The target was a bacterial cupin type-2 domain-containing protein, with this sequence: MQSKNIFSDIPASLKEEFFETLLSSKNIKIERIISYGHVTKEGEWYDQSQNEWVILLSGEAVLLFVDGEEVHLRGGDYINIPAHKKHRVSWTTPKQESVWLAIHY

The starting binder was this nanobody, numbered sequentially along the chain: QVQLVESGGGLVQAGGSLTLSCVASGRTYELNTMGWFRQAPGKEREFVAAINLDRGLTNYADSVKGRFTISRDDAKNTVYLQMNSLKPEETAVYYCAAAVDTLSPSLAEYYDYWGQGTQVTVSS

Folding the sequences together gives this model.
Amino acid sequence: MQSKNIFSDIPASLKEEFFETLLSSKNIKIERIISYGHVTKEGEWYDQSQNEWVILLSGEAVLLFVDGEEVHLRGGDYINIPAHKKHRVSWTTPKQESVWLAIHY
Amino acid sequence: QVQLVESGGGLVQAGGSLTLSCVASGRTYELNTMGWFRQAPGKEREFVAAINLDRGLTNYADSVKGRFTISRDDAKNTVYLQMNSLKPEETAVYYCAAAVDTLSPSLAEYYDYWGQGTQVTVSS
């Protein structure tokens, strides 16, 4: 068995958020997300068929929900987003990488 | 292992519309992104559109924005490309592609699986 580190192998330059599958099965998908000042494109909303439990492991971010609610996250903060709850990333810090771990279930 | 099969290509008059389909089979739960590329004779393969399978975000080449729409049907493991207001220069073989991880959805080198392609011909 070999361990991996979620903070390693981050690409040096990112045009957009980087979504990487860490584990995938019929029942669960785990992904790493890397942001560096990136946001969801203006006018676009995530609308997902699965629930998403997501933690921000480092960095800073804001999620915006379609009902106007904002959720501010810093390292260690997590949230569970129900399926079909429309949301977008409205801000991520440009000062460092923001590293997310997302679980789709 | 994933297999991709395109359909829906054909001959259409300029200004017309066409819908392409791509059916994925195999270990499709591993996929993060599906997209469409096209290649005209003697040209490099060109990005058209992509969709993130988990989050539904879409990306389009500038040349097709507002005219083409990518969508998906998760129940059928199928991705669609609706092409409206087609131009003769969009004559090409259209390829479905899929990726486990995608650094940039517009770059063909990041796609792990490819379909056989479907011919689209736009007559003037």

Every structure and every conclusion about binding here came from computation, not from measurement.

The first step was S106G, in the binder's CDR3 loop, where the serine had no lasting contact with the target. Adding S106G was predicted to make binding no different. The glycine made no steady contact either, so the position probably lay outside the interface. The mutation was not kept.

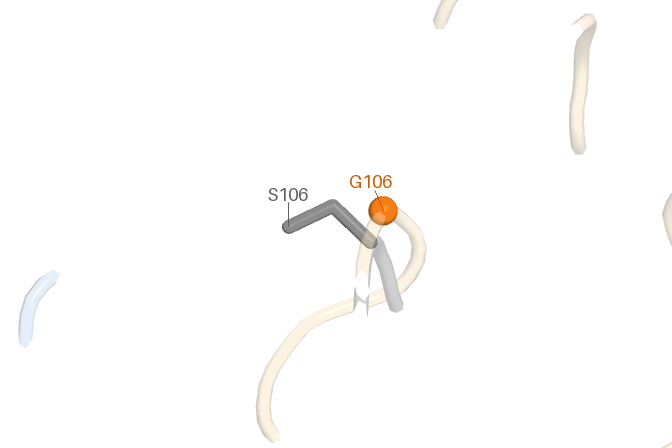
Close-up of S106G, with the old side chain gray and the new one orange; target residues, blue in these close-ups, are too distant to appear. Throughout, dashed lines are the polar contacts of just the one model drawn; the description keeps to bonds found in a majority of the models.

The second step, T102G, removed a CDR3 side chain that only grazed target F18 and F19. Predicted binding moved neither up nor down. G102 formed a backbone-to-backbone hydrogen bond with F19, a contact that needs no side chain, but the starting design stayed in place.

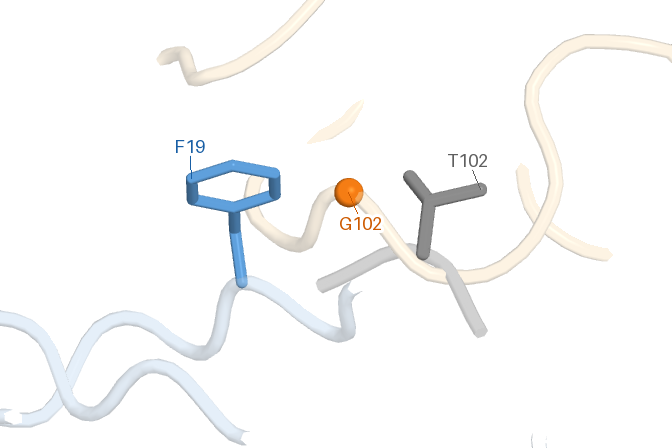
Close-up of T102G with target F19.

The third step combined R55N and T58Y in CDR2. R55 had formed salt bridges with target E31 and E52, packed against F19, Y46 and Q48, and hydrogen-bonded to Q48. T58 had only brushed target K41 and E44. With both mutations in place, the modelled binder bound far worse, and they were dropped. No reliable pose emerged. A short, neutral asparagine could hardly have replaced arginine between two carboxylates, although the bulky tyrosine may also have interfered.

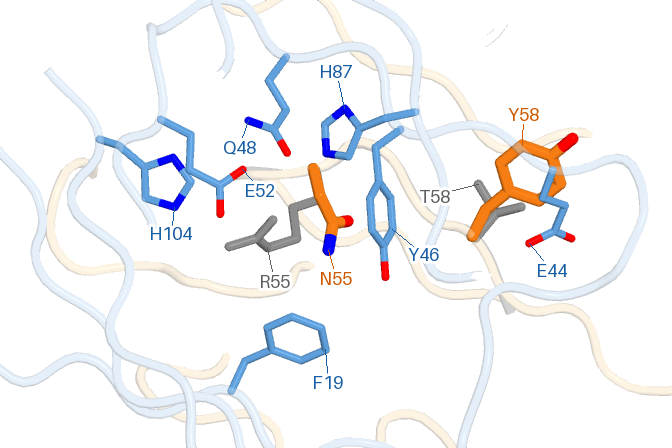
Close-up of R55N and T58Y with target residues including F19, Y46, Q48 and E52.

The fourth step was N32S in CDR1, where the asparagine lay in marginal contact with target F19, T21, K29 and E31. Adding N32S was predicted to make binding much tighter. The serine hydrogen-bonded to T21 and K29. In CDR3, V100 gained packing on target T21, D101 packed on F18, and T102 paired its backbone with that of F19, although binder Y29 and R55 each lost a hydrogen bond. The smaller side chain probably let the loops settle closer to the target. This became the best design so far.

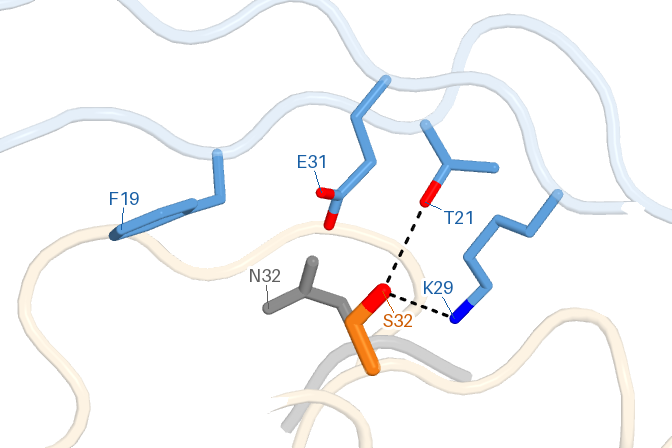
Close-up of N32S with target F19, T21, K29 and E31.

The fifth step paired D54N with L57M in CDR2. D54 had formed a salt bridge with target K29 while lying near the like charge of E31, and L57 had packed on target E44 and Y46. Predicted binding went down, and the pair was discarded. N54 hydrogen-bonded to K29 and E31, and M57 reached F19 as well, but the salt bridge was gone, as was the bond from binder S32 to K29. Weaker anchoring of that lysine may have outweighed the gains.

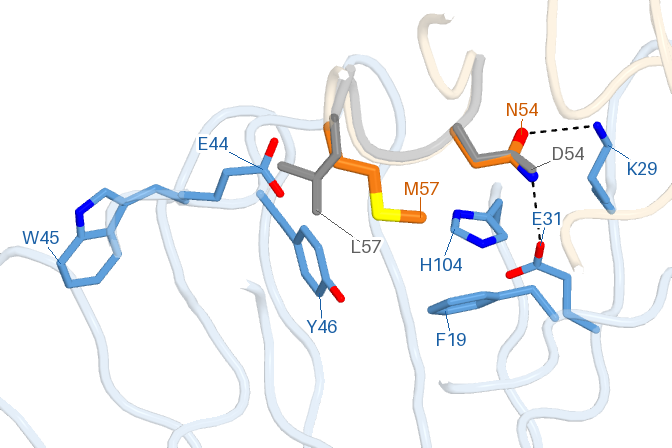
Close-up of D54N and L57M with target residues including F19, K29, E31, E44 and Y46.

The sixth step introduced L31Y in CDR1 and D54H in CDR2. Both old residues had held target K29, L31 through a backbone hydrogen bond and D54 through its salt bridge. With these mutations, the binder was expected to bind far worse, and neither was kept. The model could not place it with confidence. Two rings may have crowded the lysine, but their effects could not be separated.

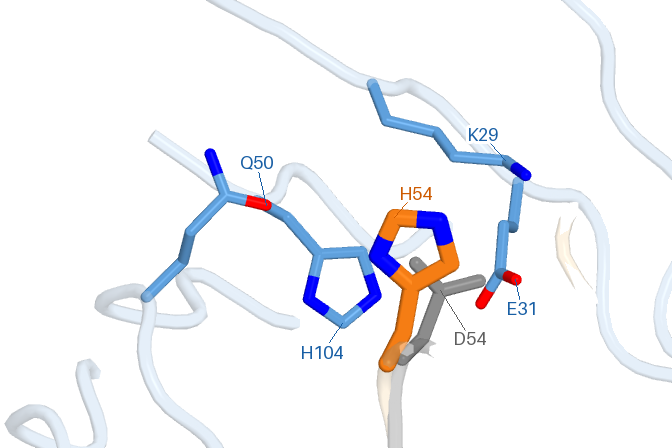
Close-up of D54H with target K29, E31, Q50 and H104.

The seventh step was D101I in CDR3. The aspartate had packed on target F18 and E20 and hydrogen-bonded to the backbone of T21. Adding D101I was predicted to make binding much weaker, so it was rejected. No dependable pose remained. Isoleucine is branched and has no side-chain hydrogen-bonding group, which suggested that the position needed a compact polar residue.

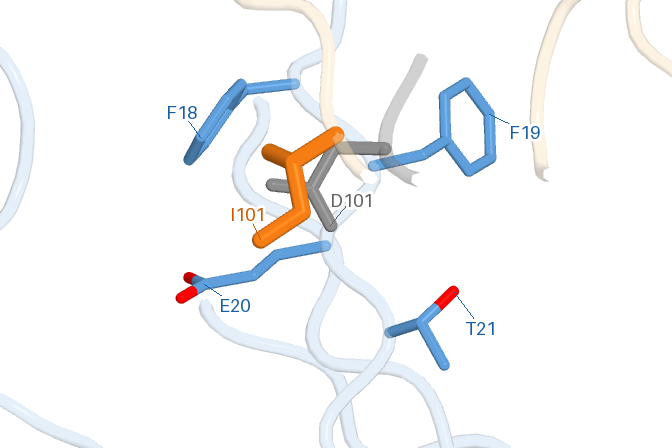
Close-up of D101I with target F18, F19, E20 and T21.

The eighth step combined Y29L in CDR1 with V100I in CDR3. Y29 had rested on target S24, S25 and K26, while V100 had packed on T21 and bonded to it through the backbone. Predicted binding fell sharply, and both were abandoned. L29 still packed on S25 and K26 and gained a backbone bond to S24. I100 kept its backbone bond but lost the packing, and binder S32 lost both hydrogen bonds. A poorer fit at either site might have shifted the loops, though the contacts did not fully explain so large a fall.

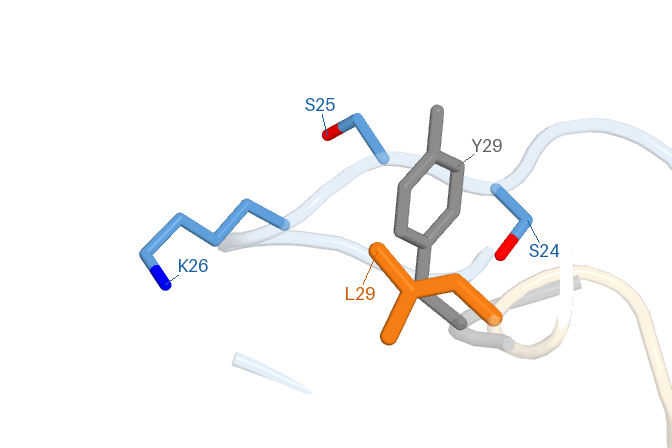
Close-up of Y29L with target S24, S25 and K26.

The ninth step made D54L and D101P, replacing the aspartates that engaged target K29 and the T21 backbone. With this pair, the modelled binder bound far worse and had no credible pose, so the best design so far stood. Neither new side chain could form a salt bridge or hydrogen bond, and proline may also have distorted CDR3.

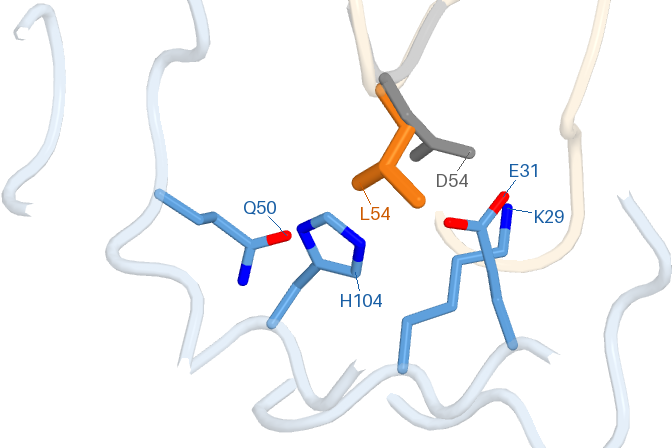
Close-up of D54L with target K29, E31, Q50 and H104.

The tenth step was D54N alone, removing the charge that lay between target K29 and E31. Adding it was predicted to leave binding about the same, and it was not adopted. N54 hydrogen-bonded to both residues. Binder S32 lost its two hydrogen bonds, while Y29 and R55 gained others. Relief of the repulsion from E31 may have roughly offset the lost salt bridge.

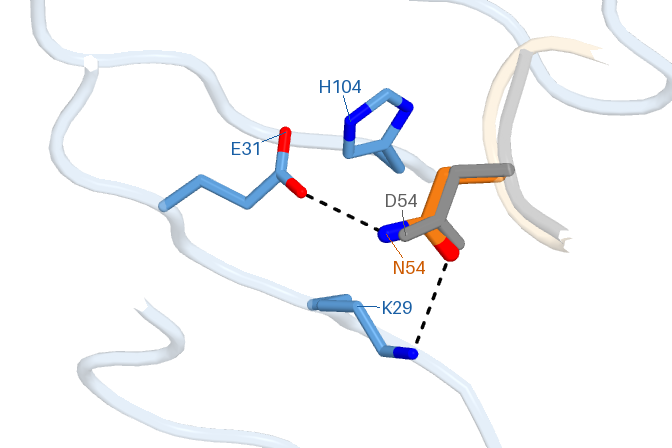
Close-up of D54N with target K29, E31 and H104.

The eleventh step combined D101N and L103Y in CDR3. D101 had touched target F18, E20 and the T21 backbone, whereas L103 had packed only on F18. Predicted binding rose sharply. N101 preserved the aspartate's contacts without placing a negative charge beside E20. Y103 spread across target L14, E16 and F18 and hydrogen-bonded to the backbone of K15. Both changes made chemical sense, but neither was tested alone. They were carried forward with N32S as the best design so far.

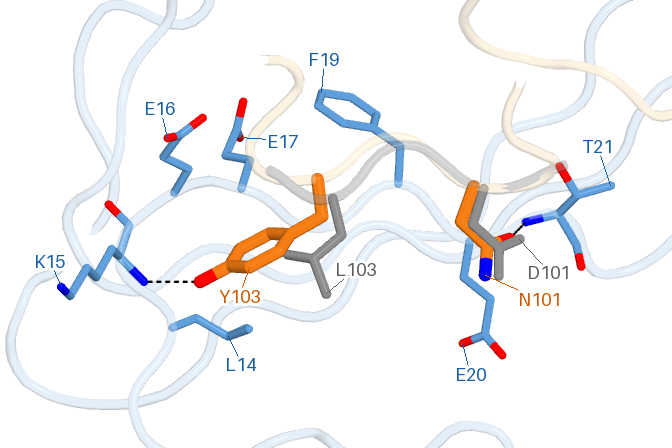
Close-up of D101N and L103Y with target residues including L14, K15, E16, E20 and T21.

The twelfth step tried D54N on this new background, where D54 still formed its salt bridge with target K29. With D54N in place, the binder was expected to bind worse, and the aspartate was retained. N54 packed on K29 but hydrogen-bonded only to E31. This time nothing polar replaced the bridge, which may explain why a previously neutral mutation now carried a cost.

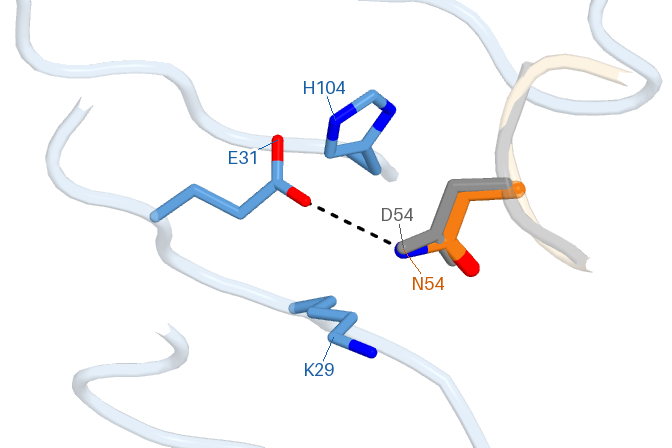
Close-up of D54N with target K29, E31 and H104.

The thirteenth step paired L57F in CDR2 with N101E in CDR3. L57 had packed on target E44 and Y46, and N101 had contacted F18, E20 and the T21 backbone. Adding the pair was predicted to make binding much weaker, and it was dropped. F57 extended its packing to F19, and binder T58 gained backbone bonds to K41 and E44, but E101 kept only the F18 contact. Glutamate was probably too long for the T21 bond and repelled by E20, although a cost from the phenylalanine could not be excluded.

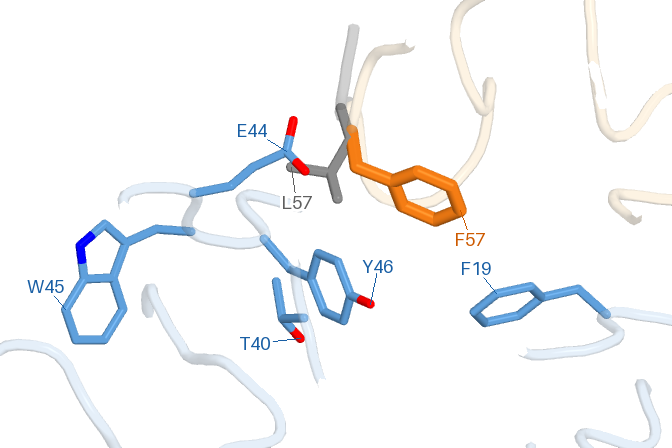
Close-up of L57F with target residues including F19, E44 and Y46.

The fourteenth step made L57M and N59D in CDR2. L57 lay against target E44 and Y46, while N59 by then had no steady partner. Predicted binding went up. M57 added packing on target F19, D59 formed a salt bridge with K41, and the backbone of binder T58 bonded to K41 and E44. The flexible methionine and the new charge pair probably secured this loop. Since L57M had also appeared in a poorer variant, it could not be credited alone. Both mutations joined the best design so far.

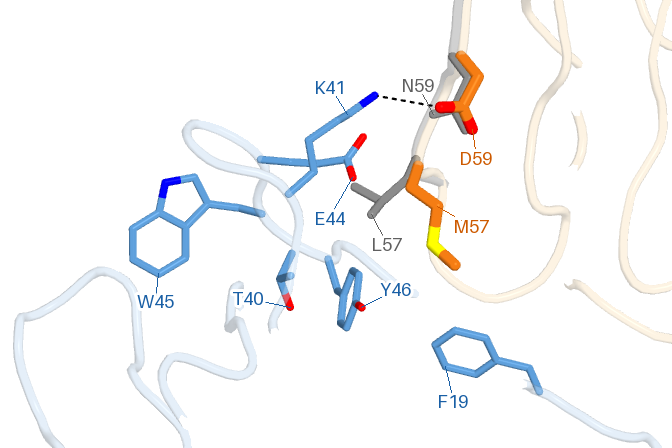
Close-up of L57M and N59D with target residues including F19, K41, E44 and Y46.

The fifteenth step combined T58N in CDR2 with Y103N in CDR3. T58 had made backbone bonds to target K41 and E44, and Y103 had covered L14, E16 and F18 while bonding to K15. With these mutations, the modelled binder bound far worse, so they were discarded. N58 only skimmed E44, and N103 contacted F18 and F19 but no longer reached L14, K15 or E16. Binder M57 and N101 lost packing too, suggesting that both loops had loosened.

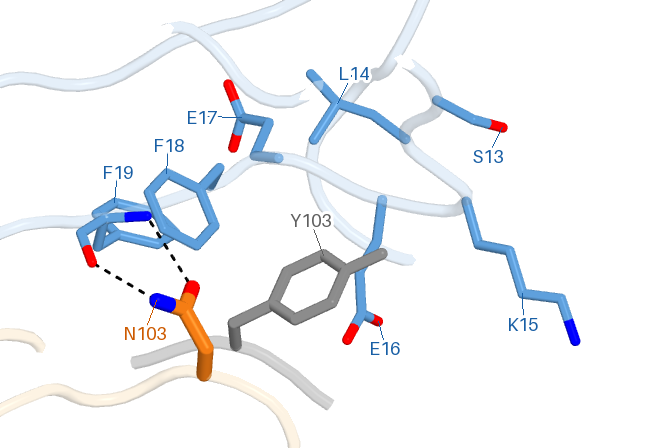
Close-up of Y103N with target residues including L14, K15, E16, F18 and F19.

The sixteenth step introduced Y29F in CDR1 and R55G in CDR2. Y29 had lain along target S24, S25 and K26. R55 had bridged E31 and E52, packed on F19, Y46 and Q48, and made a backbone bond with D47. Adding the pair was predicted to make binding much weaker, and it was rejected. No trustworthy pose was found. Losing the whole arginine side chain seemed a likelier cause than losing one hydroxyl, but the two were not separated.

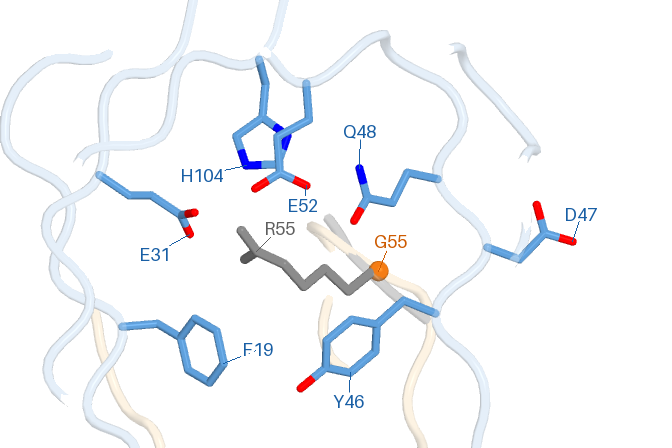
Close-up of R55G, laid onto the earlier design's pose, with target residues including F19, E31, Y46 and E52.

The best design overall came from the fourteenth step and carried N32S, L57M, N59D, D101N and L103Y. It had a confidently modelled interface and was predicted to bind far better than the starting nanobody.

Its sequence was: QVQLVESGGGLVQAGGSLTLSCVASGRTYELSTMGWFRQAPGKEREFVAAINLDRGMTDYADSVKGRFTISRDDAKNTVYLQMNSLKPEETAVYYCAAAVNTYSPSLAEYYDYWGQGTQVTVSS

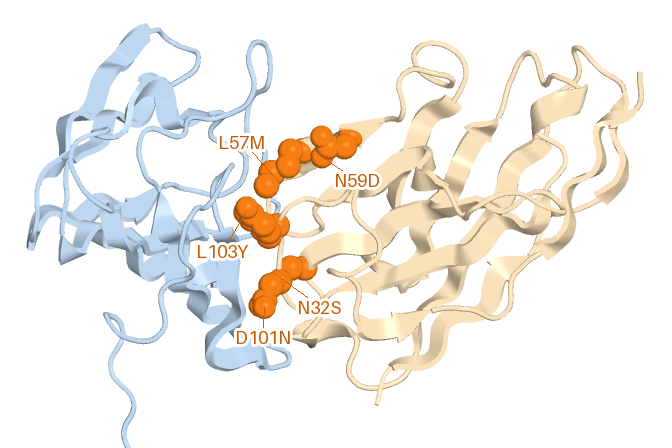
The final complex, with the target pale blue, the binder pale orange and the side chains that differ from the start as orange spheres.

Against this target, the predictions favored a small hydroxyl side chain at binder position 32, bonding to target T21 and K29. In CDR2 they favored complementary charges, with D54 against K29, R55 against E31 and E52, and D59 against K41, the last introduced alongside a methionine at 57 that packed on F19, E44 and Y46. In CDR3 they favored a short, neutral polar residue at 101 for the T21 backbone, together with a tyrosine at 103 spanning L14, E16 and F18. Binder positions 102 and 106 tolerated glycine.

The predictions disfavored hydrophobic or longer acidic residues at 101, and variants that removed R55, put bulk at 54 or shrank Y103. Variants altering Y29, L31, T58 or V100 also fared poorly. Most of these warnings came from paired mutations, so they applied more firmly to the combinations than to any single residue.